# A nanobody against a YgiT-type zinc finger protein

The target was a YgiT-type zinc finger protein from Paenibacillus, or possibly one domain of it.

Target sequence: MQKQCHCGETMTVQLRTVIYEKKIEIGHVPVYCCSGCSASVVYPDVKNDLTELIAGLHPPSSDKLKISFEDVNELAYLIKKASDKEHWNEPLQQIIDDRINELLDMLLLAQSLQDGRWAEQVRNKLRQISSYSQSVNFT

Starting nanobody, numbered sequentially along its chain: QVQLVESGGGLVQAGGSLRLSCAASGITFSDYVMAWYRQDPGKQRALVARIEIEGFAIYDDSVKGRFTISRDNAKNTVHLQMNSLKPEDTAVYYCNAYDPTTEEHYWGQGTQVTVSS

Backbone model:
């Protein structure tokens, strides 16, 4: 995943921690980063999930909150897995296939427990990862 | 005419604090991504902190936990609260406004921050 920066250098996607209202830390957010001018911008395709995550947060007090963005966004999950030293030699397609199998197992479990909300959450994750898999295969 | 005016720089002892301010005019401030960059002699400007239109902040790892970026859309200002300053924080700090629609950047004149040991 690459983008050209206005300075002429190539931007690459990295996982960064994003801070909201000084107390909410959201880790592993995909961000375009430029090695030349250090410019950075949140990866556009994840902005909606990031905004929806924030809109659903209602901390009961002024306590600081740490959130793993890969729990709600499958692109963040895949990038995190691909960057993990335990997986740095694995083909991206293997990481995607393994994740799909995990999500299918979660779906079967949610269905067996008759947890409709959890099952729908897992279906949404399957739709999202399927979209990224198709994008990778066709480009 | 877009203008960004920085203030609040100066000389401070290590461990001390400074608050940088940037007043913006000539833009619809709430439509801009705001940031602070620093420039060391002989180097390119480097991002220190960035605050998105939605209020998300991104920090360079070297300043995370010590610096806080904030924006006040009602006053058209962005601030950088710099705590626990170290000599390596010595640099010229620039305010930046970025329009994500046009991809245009606007820069202030810079304010010197000097941290003595």
């Amino acid at each position: 995943m690459q983008k050209q920066c206005h300075c002429g250098e190539t931007m690459t996607v990295q996982l960064r921690t994003v801070i909201y209202e000084k107390k909410i830390e959201i880790g592993h957010v995909p961000v375009y980063c430029c090695s030349g001018c250090s410019a950075s911008v949140v990866y556009p395709d994840v902005k909606n999930d990031l905004t929806e995550l924030i809109a659903g947060l209602h901390p009961p007090s002024s306590d600081k909150l740490k959130i793993s963005f890969e729990d709600v966004n499958e692109l963040a999950y895949l990038i995190k897995k691909a960057s993990d030293k335990e997986h740095w030699n694995e083909p991206l397609q293997q990481i995607i296939d393994d994740r799909i199998n995990e999500l299918l197992d979660m779906l079967l479990l949610a269905q067996s427990l008759q947890d409709g909300r959890w099952a729908e959450q897992v279906r949404n994750k399957l739709r999202q990862i399927s979209s990224y898999s198709q994008s990778v295969n066709f480009t | 005419q877009v203008q960004l005016v920085e203030s609040g720089g100066g000389l401070v002892q290590a461990g001390g604090s400074l608050r940088l301010s940037c007043a913006a005019s000539g833009i619809t401030f709430s439509d801009y991504v705001m940031a602070w960059y620093r420039q060391d002699p002989g180097k390119q400007r480097a991002l220190v902190a960035r605050i998105e239109i939605e209020g998300f902040a991104i920090y360079d790892d070297s300043v995370k936990g010590r610096f806080t970026i904030s924006r006040d859309n009602a006053k058209n200002t962005v601030h950088l609260q710099m705590n626990s300053l170290k000599p390596e924080d010595t640099a010229v700090y620039y305010c930046n406004a970025y329009d994500p629609t046009t991809e245009e950047h606007y820069w202030g004149q810079g304010t010197q921050v000097t941290v003595s040991s």

None of these binders was made or assayed, so all structures and binding effects are predictions.

## The edges of the binding loops

The first mutant carried G55D/E103K. The binder's G55, in CDR2, had grazed target I19 and Y20, while E103, in CDR3, had grazed target K3 and H6. In terms of binding, the pair presumably made the nanobody far inferior to the parent sequence, and no reliable complex emerged. Aspartate may have crowded a spot suited to glycine, or lysine may have been repelled by target K3.

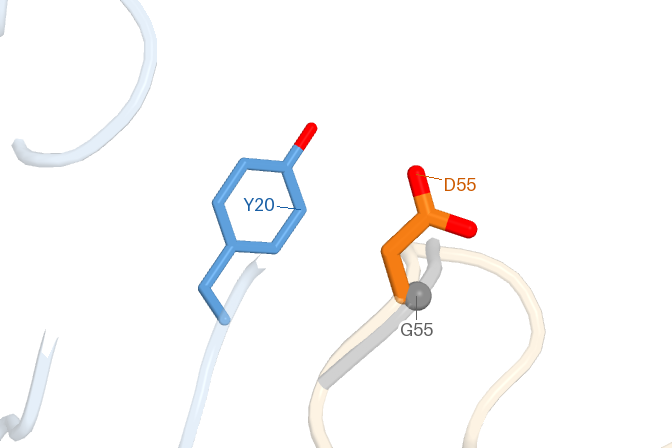
G55D beside target Y20 in the parent's pose, with the old side chain gray, the new one orange and target residues blue. Here and below, any dashes link polar atoms that lie close in one sampled model; the discussion ignores those that don't recur across predictions.

D31E/E104T altered a CDR1 and a CDR3 residue, neither in steady contact with the target. After these changes, the binder showed a predicted gain in affinity, and this mutant became the parent sequence. The new residues made no lasting contact either, so the contacts did not explain the gain.

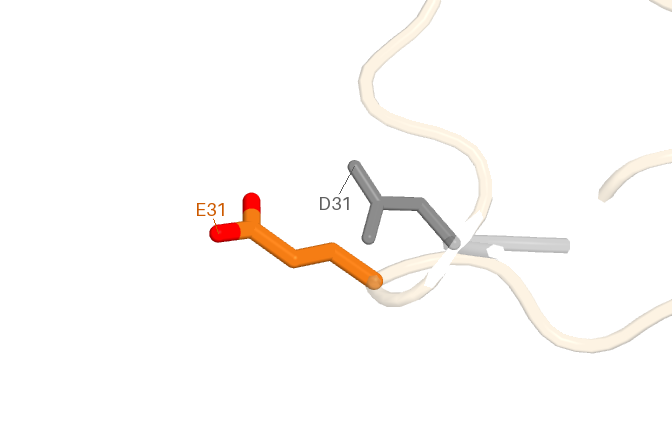
D31E, with no target residue near enough to be drawn.

In E54A/E103Q, the binder lost two acidic side chains. E54, in CDR2, had lain lightly against target Y20, K47 and T51, and E103 against target K3. Predicted binding, given these changes, dropped. The nanobody adopted a different pose, in which A54 formed a backbone hydrogen bond with target M1 and rested on F138, while Q103 brushed target N89 and P91. Losing negative charge near two target lysines may have weakened the preference for the original site.

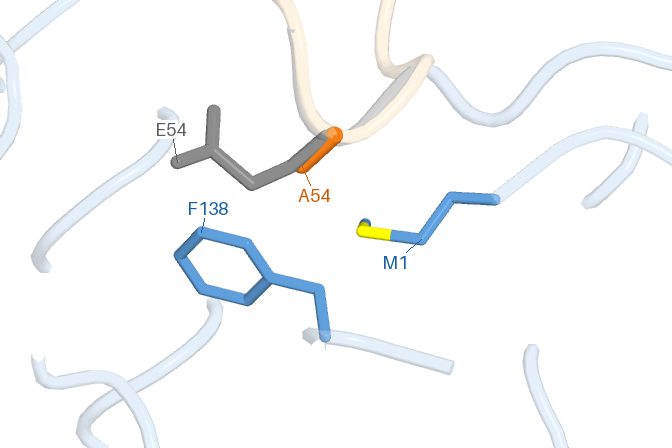
E54A with target M1 and F138, the parent superimposed on the mutant's pose.

## CDR2 and the target's strands

E52I/E103D came next. The binder's E52, in CDR2, had formed a salt bridge with target K47, leaned on target V42 and hydrogen-bonded to its backbone; E103 had only skimmed target K3. With this pair, the binder was predicted to grip far worse, and it found no dependable pose. Isoleucine can supply neither of E52's polar interactions, a plausible cause, although the shorter acid at 103 may have contributed.

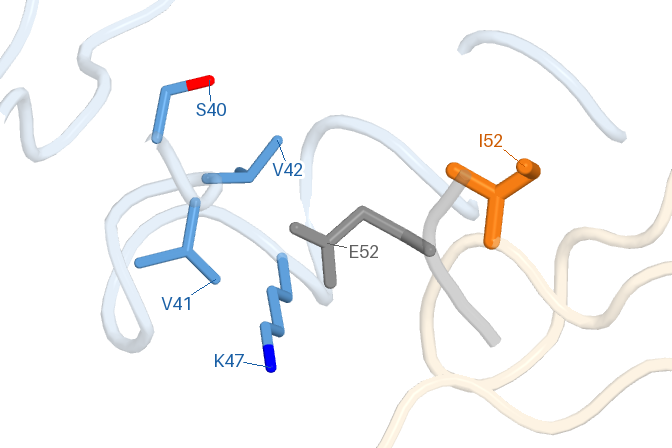
E52I among target S40, V41, V42 and K47.

R50K/I58V made two conservative changes in CDR2. The binder's R50 had hydrogen-bonded to the backbone of target S40 and lain against S40 and V41, while I58 had nestled against target V18 and V31. For binding, the changes presumably left the nanobody far inferior to the parent sequence, with no convincing complex. Lysine lacks arginine's broad, flat end group and valine is a carbon short of isoleucine, so either could have loosened the fit.

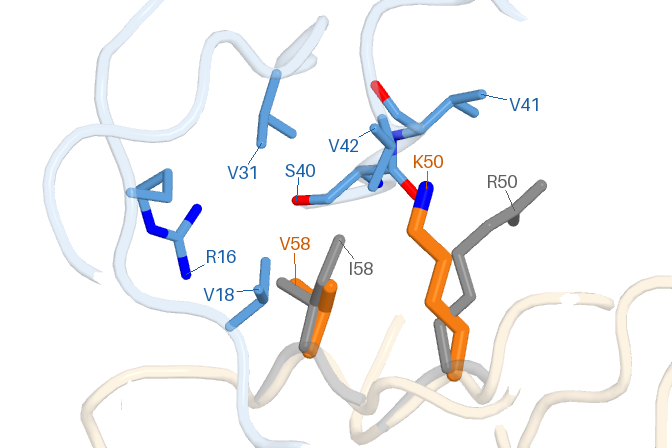
R50K/I58V in the parent's pose, with target R16, V18, V31, S40, V41 and V42.

R50S/G55P replaced the same arginine, along with the glycine that skirted target I19 and Y20. After these changes, the binder showed a large computed loss in affinity and could not be placed with confidence. Serine was probably too short to cover target S40 and V41, and proline may have forbidden a backbone shape that glycine allowed.

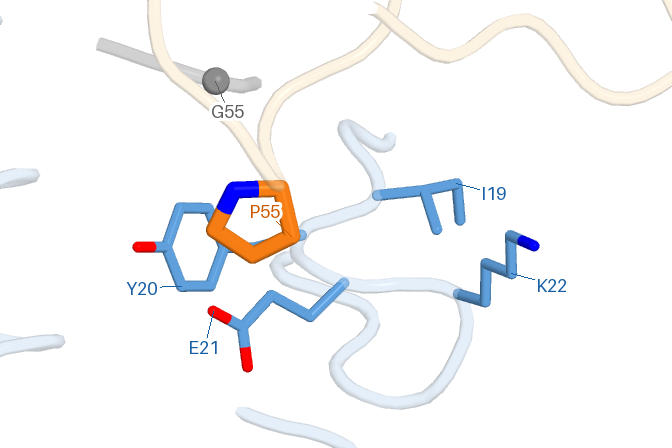
G55P in the parent's pose, near target I19, Y20, E21 and K22.

I58S/Y98F changed the binder's contact with target V18 and V31, together with a CDR3 tyrosine that just reached target K3. Modelled binding, given this pair, dropped steeply, and no trustworthy pose remained. A small polar serine facing two valines seemed a likelier cause than the loss of a peripheral hydroxyl, but the changes were not separated.

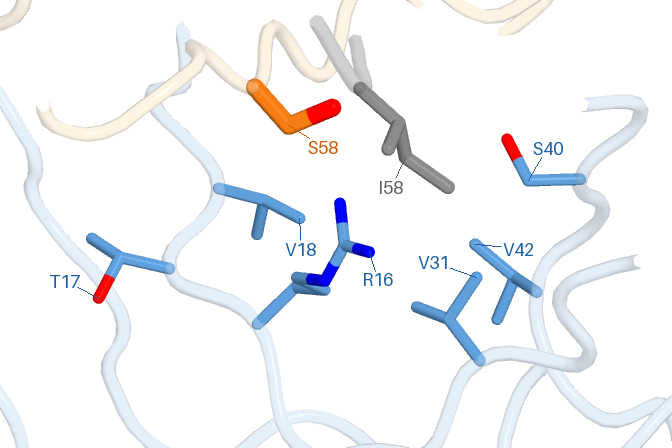
I58S with target R16, T17, V18, V31, S40 and V42.

F56V/I58T shrank two hydrophobic side chains in CDR2. The binder's F56 had sat among target V18, Y20, L50 and I54, bridging a strand and a helix, with I58 alongside on target V18 and V31. With these changes, the binder was expected to grip far worse, and its placement became uncertain. The smaller residues probably left much of this nonpolar surface uncovered.

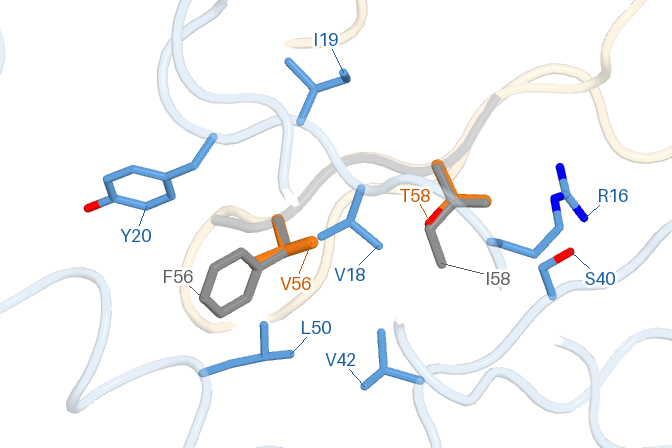
F56V/I58T in the parent's pose, with target R16, V18, I19, Y20, S40, V42 and L50.

## Contacts with target H6 and I19

Y98E/H105Q lay wholly within CDR3, where the binder's Y98 had brushed target K3 and H105 had rested on target H6. In terms of binding, the pair presumably made the nanobody superior, and it became the new parent sequence. Q105 still lay against target H6, E98 had no steady partner, and the binder's R50 no longer pressed on target S40. A general attraction between the added acid and target K3 was conceivable, but no new contact accounted for the gain.

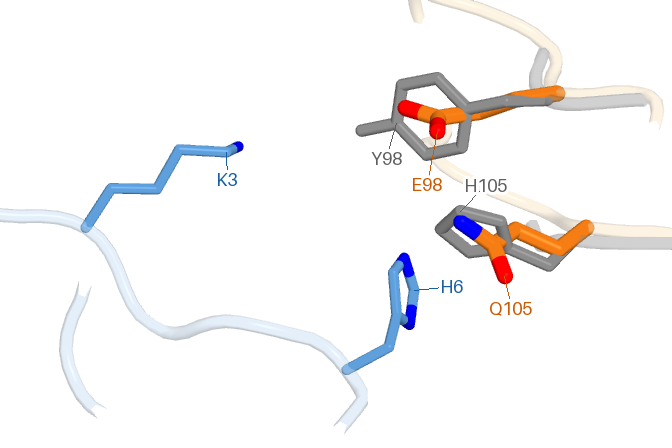
Y98E/H105Q near target K3 and H6.

A57I/Q105H enlarged a CDR2 residue and restored the CDR3 histidine. The binder's A57 had shared a backbone hydrogen bond with target I19, and Q105 had touched target H6. After these changes, the binder showed a predicted gain in affinity, and both were carried forward. I57 kept the hydrogen bond and added side-chain contact with target I19, H105 lay on target H6, and the binder's I58 lost its contact with target V18. The meeting of two isoleucines may have helped, as may the returning histidine ring.

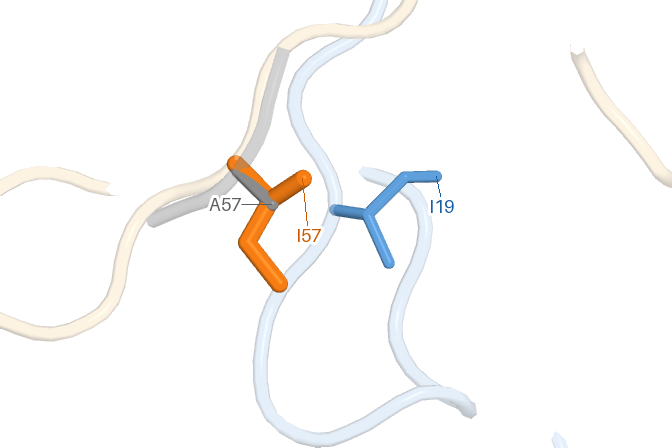
A57I beside target I19.

## CDR2 between strand and helix

V33A/E52D shortened two binder side chains. V33, in CDR1, had made no steady contact, whereas E52 had engaged target V42 and K47. Computed binding, given these changes, rose, and the mutant became the parent sequence. A33 remained out of contact, and D52 gave up target V42 but kept the salt bridge to K47. The binder's F56 now also reached target K47 and T51, and I58 regained target V18. The smaller residues may have let CDR2 settle closer while retaining the charge that E52I had removed.

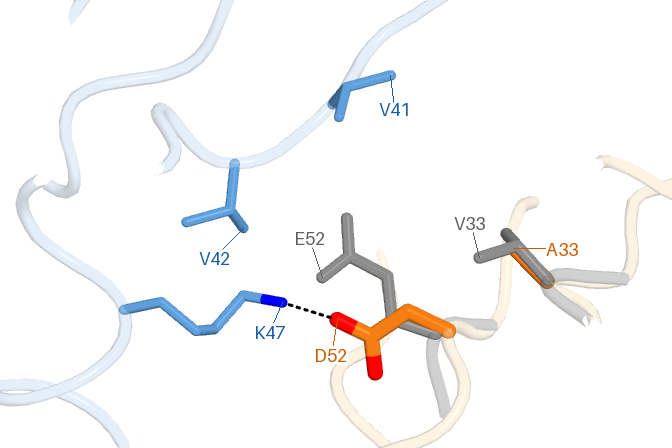
V33A/E52D with target V41, V42 and K47.

F56T/I57W altered neighboring CDR2 positions. The binder's F56 had contacted target V18, Y20, K47, L50, T51 and I54, and I57 had held target I19 through backbone and side chain. With this pair, the binder was predicted to grip far worse, and no credible complex formed. Threonine probably could not fill the ring's place, and tryptophan may have been too bulky beside target I19.

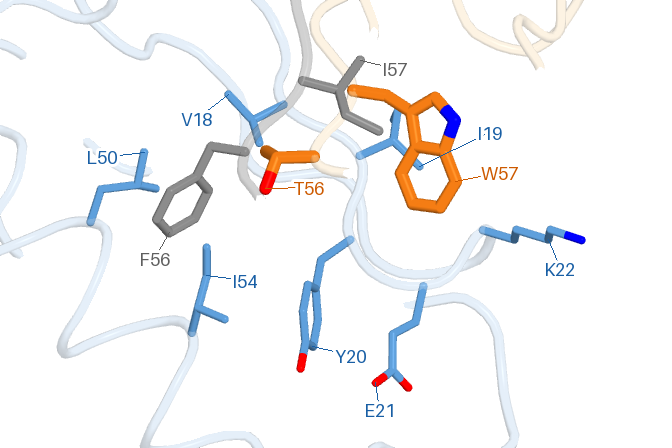
F56T/I57W among target V18, I19, Y20, E21, K22, L50 and I54.

G55F/F56R put a phenylalanine one position earlier. The binder's G55 had lightly touched target I19, Y20 and E21, while F56 had occupied the patch between strand and helix. For binding, the changes presumably made the nanobody far inferior to the parent sequence, leaving no well-defined pose. Arginine would bring positive charge to a largely nonpolar site beside target K47, and a ring at 55 may have strained the loop.

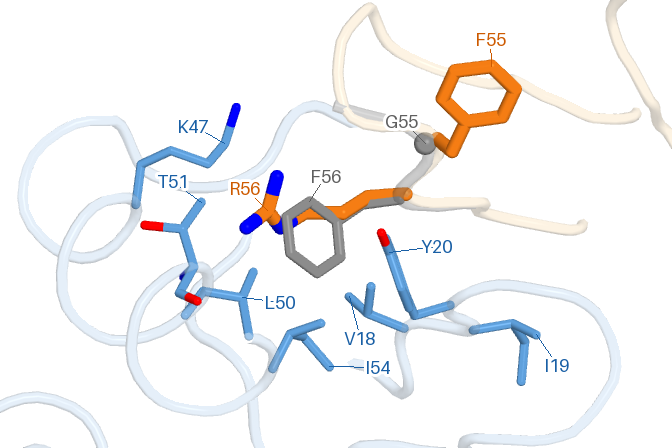
G55F/F56R in the parent's pose, with target V18, I19, Y20, K47, L50, T51 and I54.

T28D/I57A changed a CDR1 residue with no steady contact and the isoleucine that lay against target I19. After these changes, the binder showed approximate parity in predicted affinity, and the parent sequence was retained. D28 found no partner, and A57 kept only the backbone hydrogen bond. Meanwhile, the binder's E54 gained contact with target K47, and F56 with target I26. The side chain at 57 therefore seemed dispensable, unless these adjustments or D28 offset its loss.

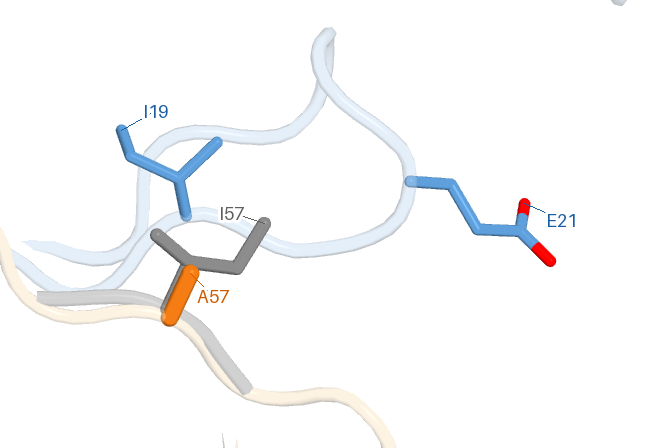
I57A beside target I19 and E21.

R50Y/F56Y introduced two tyrosines into CDR2, where R50 had rested on target V41 and F56 had spanned strand and helix. Predicted binding, given this pair, dropped. Y50 only grazed target S40 and V41, while Y56 kept target V18, Y20 and L50 but lost K47, T51 and I54. The extra hydroxyl at 56 may have fitted poorly against the helix, though the weaker contact at 50 could also have been responsible.

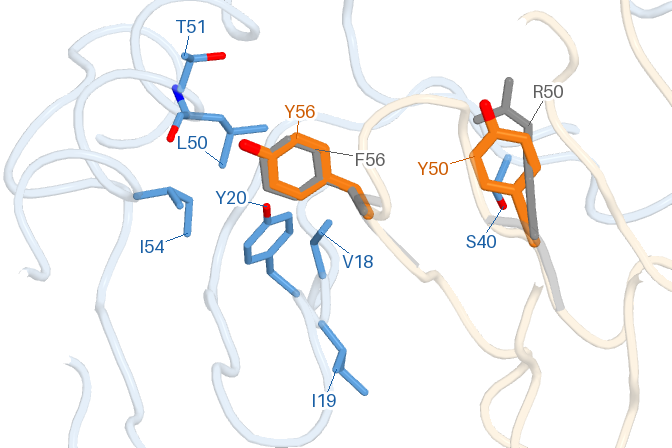
R50Y/F56Y with target V18, I19, Y20, S40, L50, T51 and I54.

## The interface as a whole

The best design was the V33A/E52D mutant, which differed from the start by D31E/V33A/E52D/A57I/Y98E/E104T. It was predicted to bind far better than the starting nanobody, with a confidently modelled interface.

Final sequence: QVQLVESGGGLVQAGGSLRLSCAASGITFSEYAMAWYRQDPGKQRALVARIDIEGFIIYDDSVKGRFTISRDNAKNTVHLQMNSLKPEDTAVYYCNAEDPTTETHYWGQGTQVTVSS

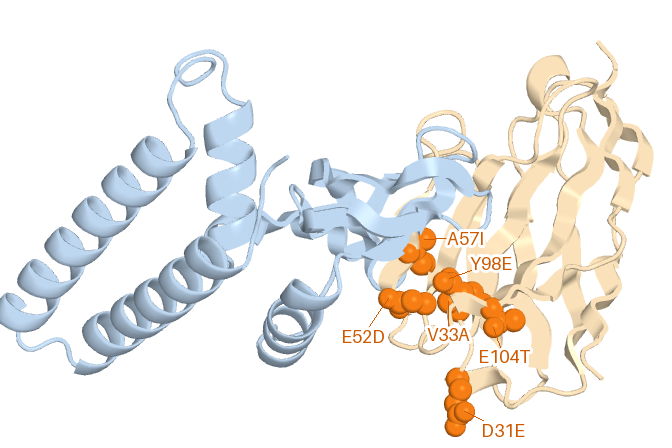
The final complex, with the target pale blue, the binder pale orange and side chains that differ from the start as orange spheres.

The predictions favored an interface centered on CDR2, although paired changes left each residue's share uncertain. The binder's F56 covered the patch between target V18 and Y20 and the helix bearing L50 and I54, while I58 met target V18, V31 and S40. Positions 57 and 59 hydrogen-bonded through their backbones to target I19 and R16, with alanine or isoleucine acceptable at 57. Acids at 52 and 54 paired with target K47, and R50 lay on target V41.

Around this core, the binder's D61 and E103 formed salt bridges with target R16 and K3, and Y37 and H105 met target H6. Framework residues Q44 and L47 held the target stretch from G36 to S40.

The models thus favored phenylalanine at 56, isoleucine at 58, glycine at 55, arginine at 50 and acids facing the target's basic residues. They argued against smaller or more polar residues at 56 and 58, replacing G55 or R50, and removing the charge opposite target K47. Tryptophan at 57 and substitutions at 103 also warranted caution, having appeared only in mutants predicted to bind worse.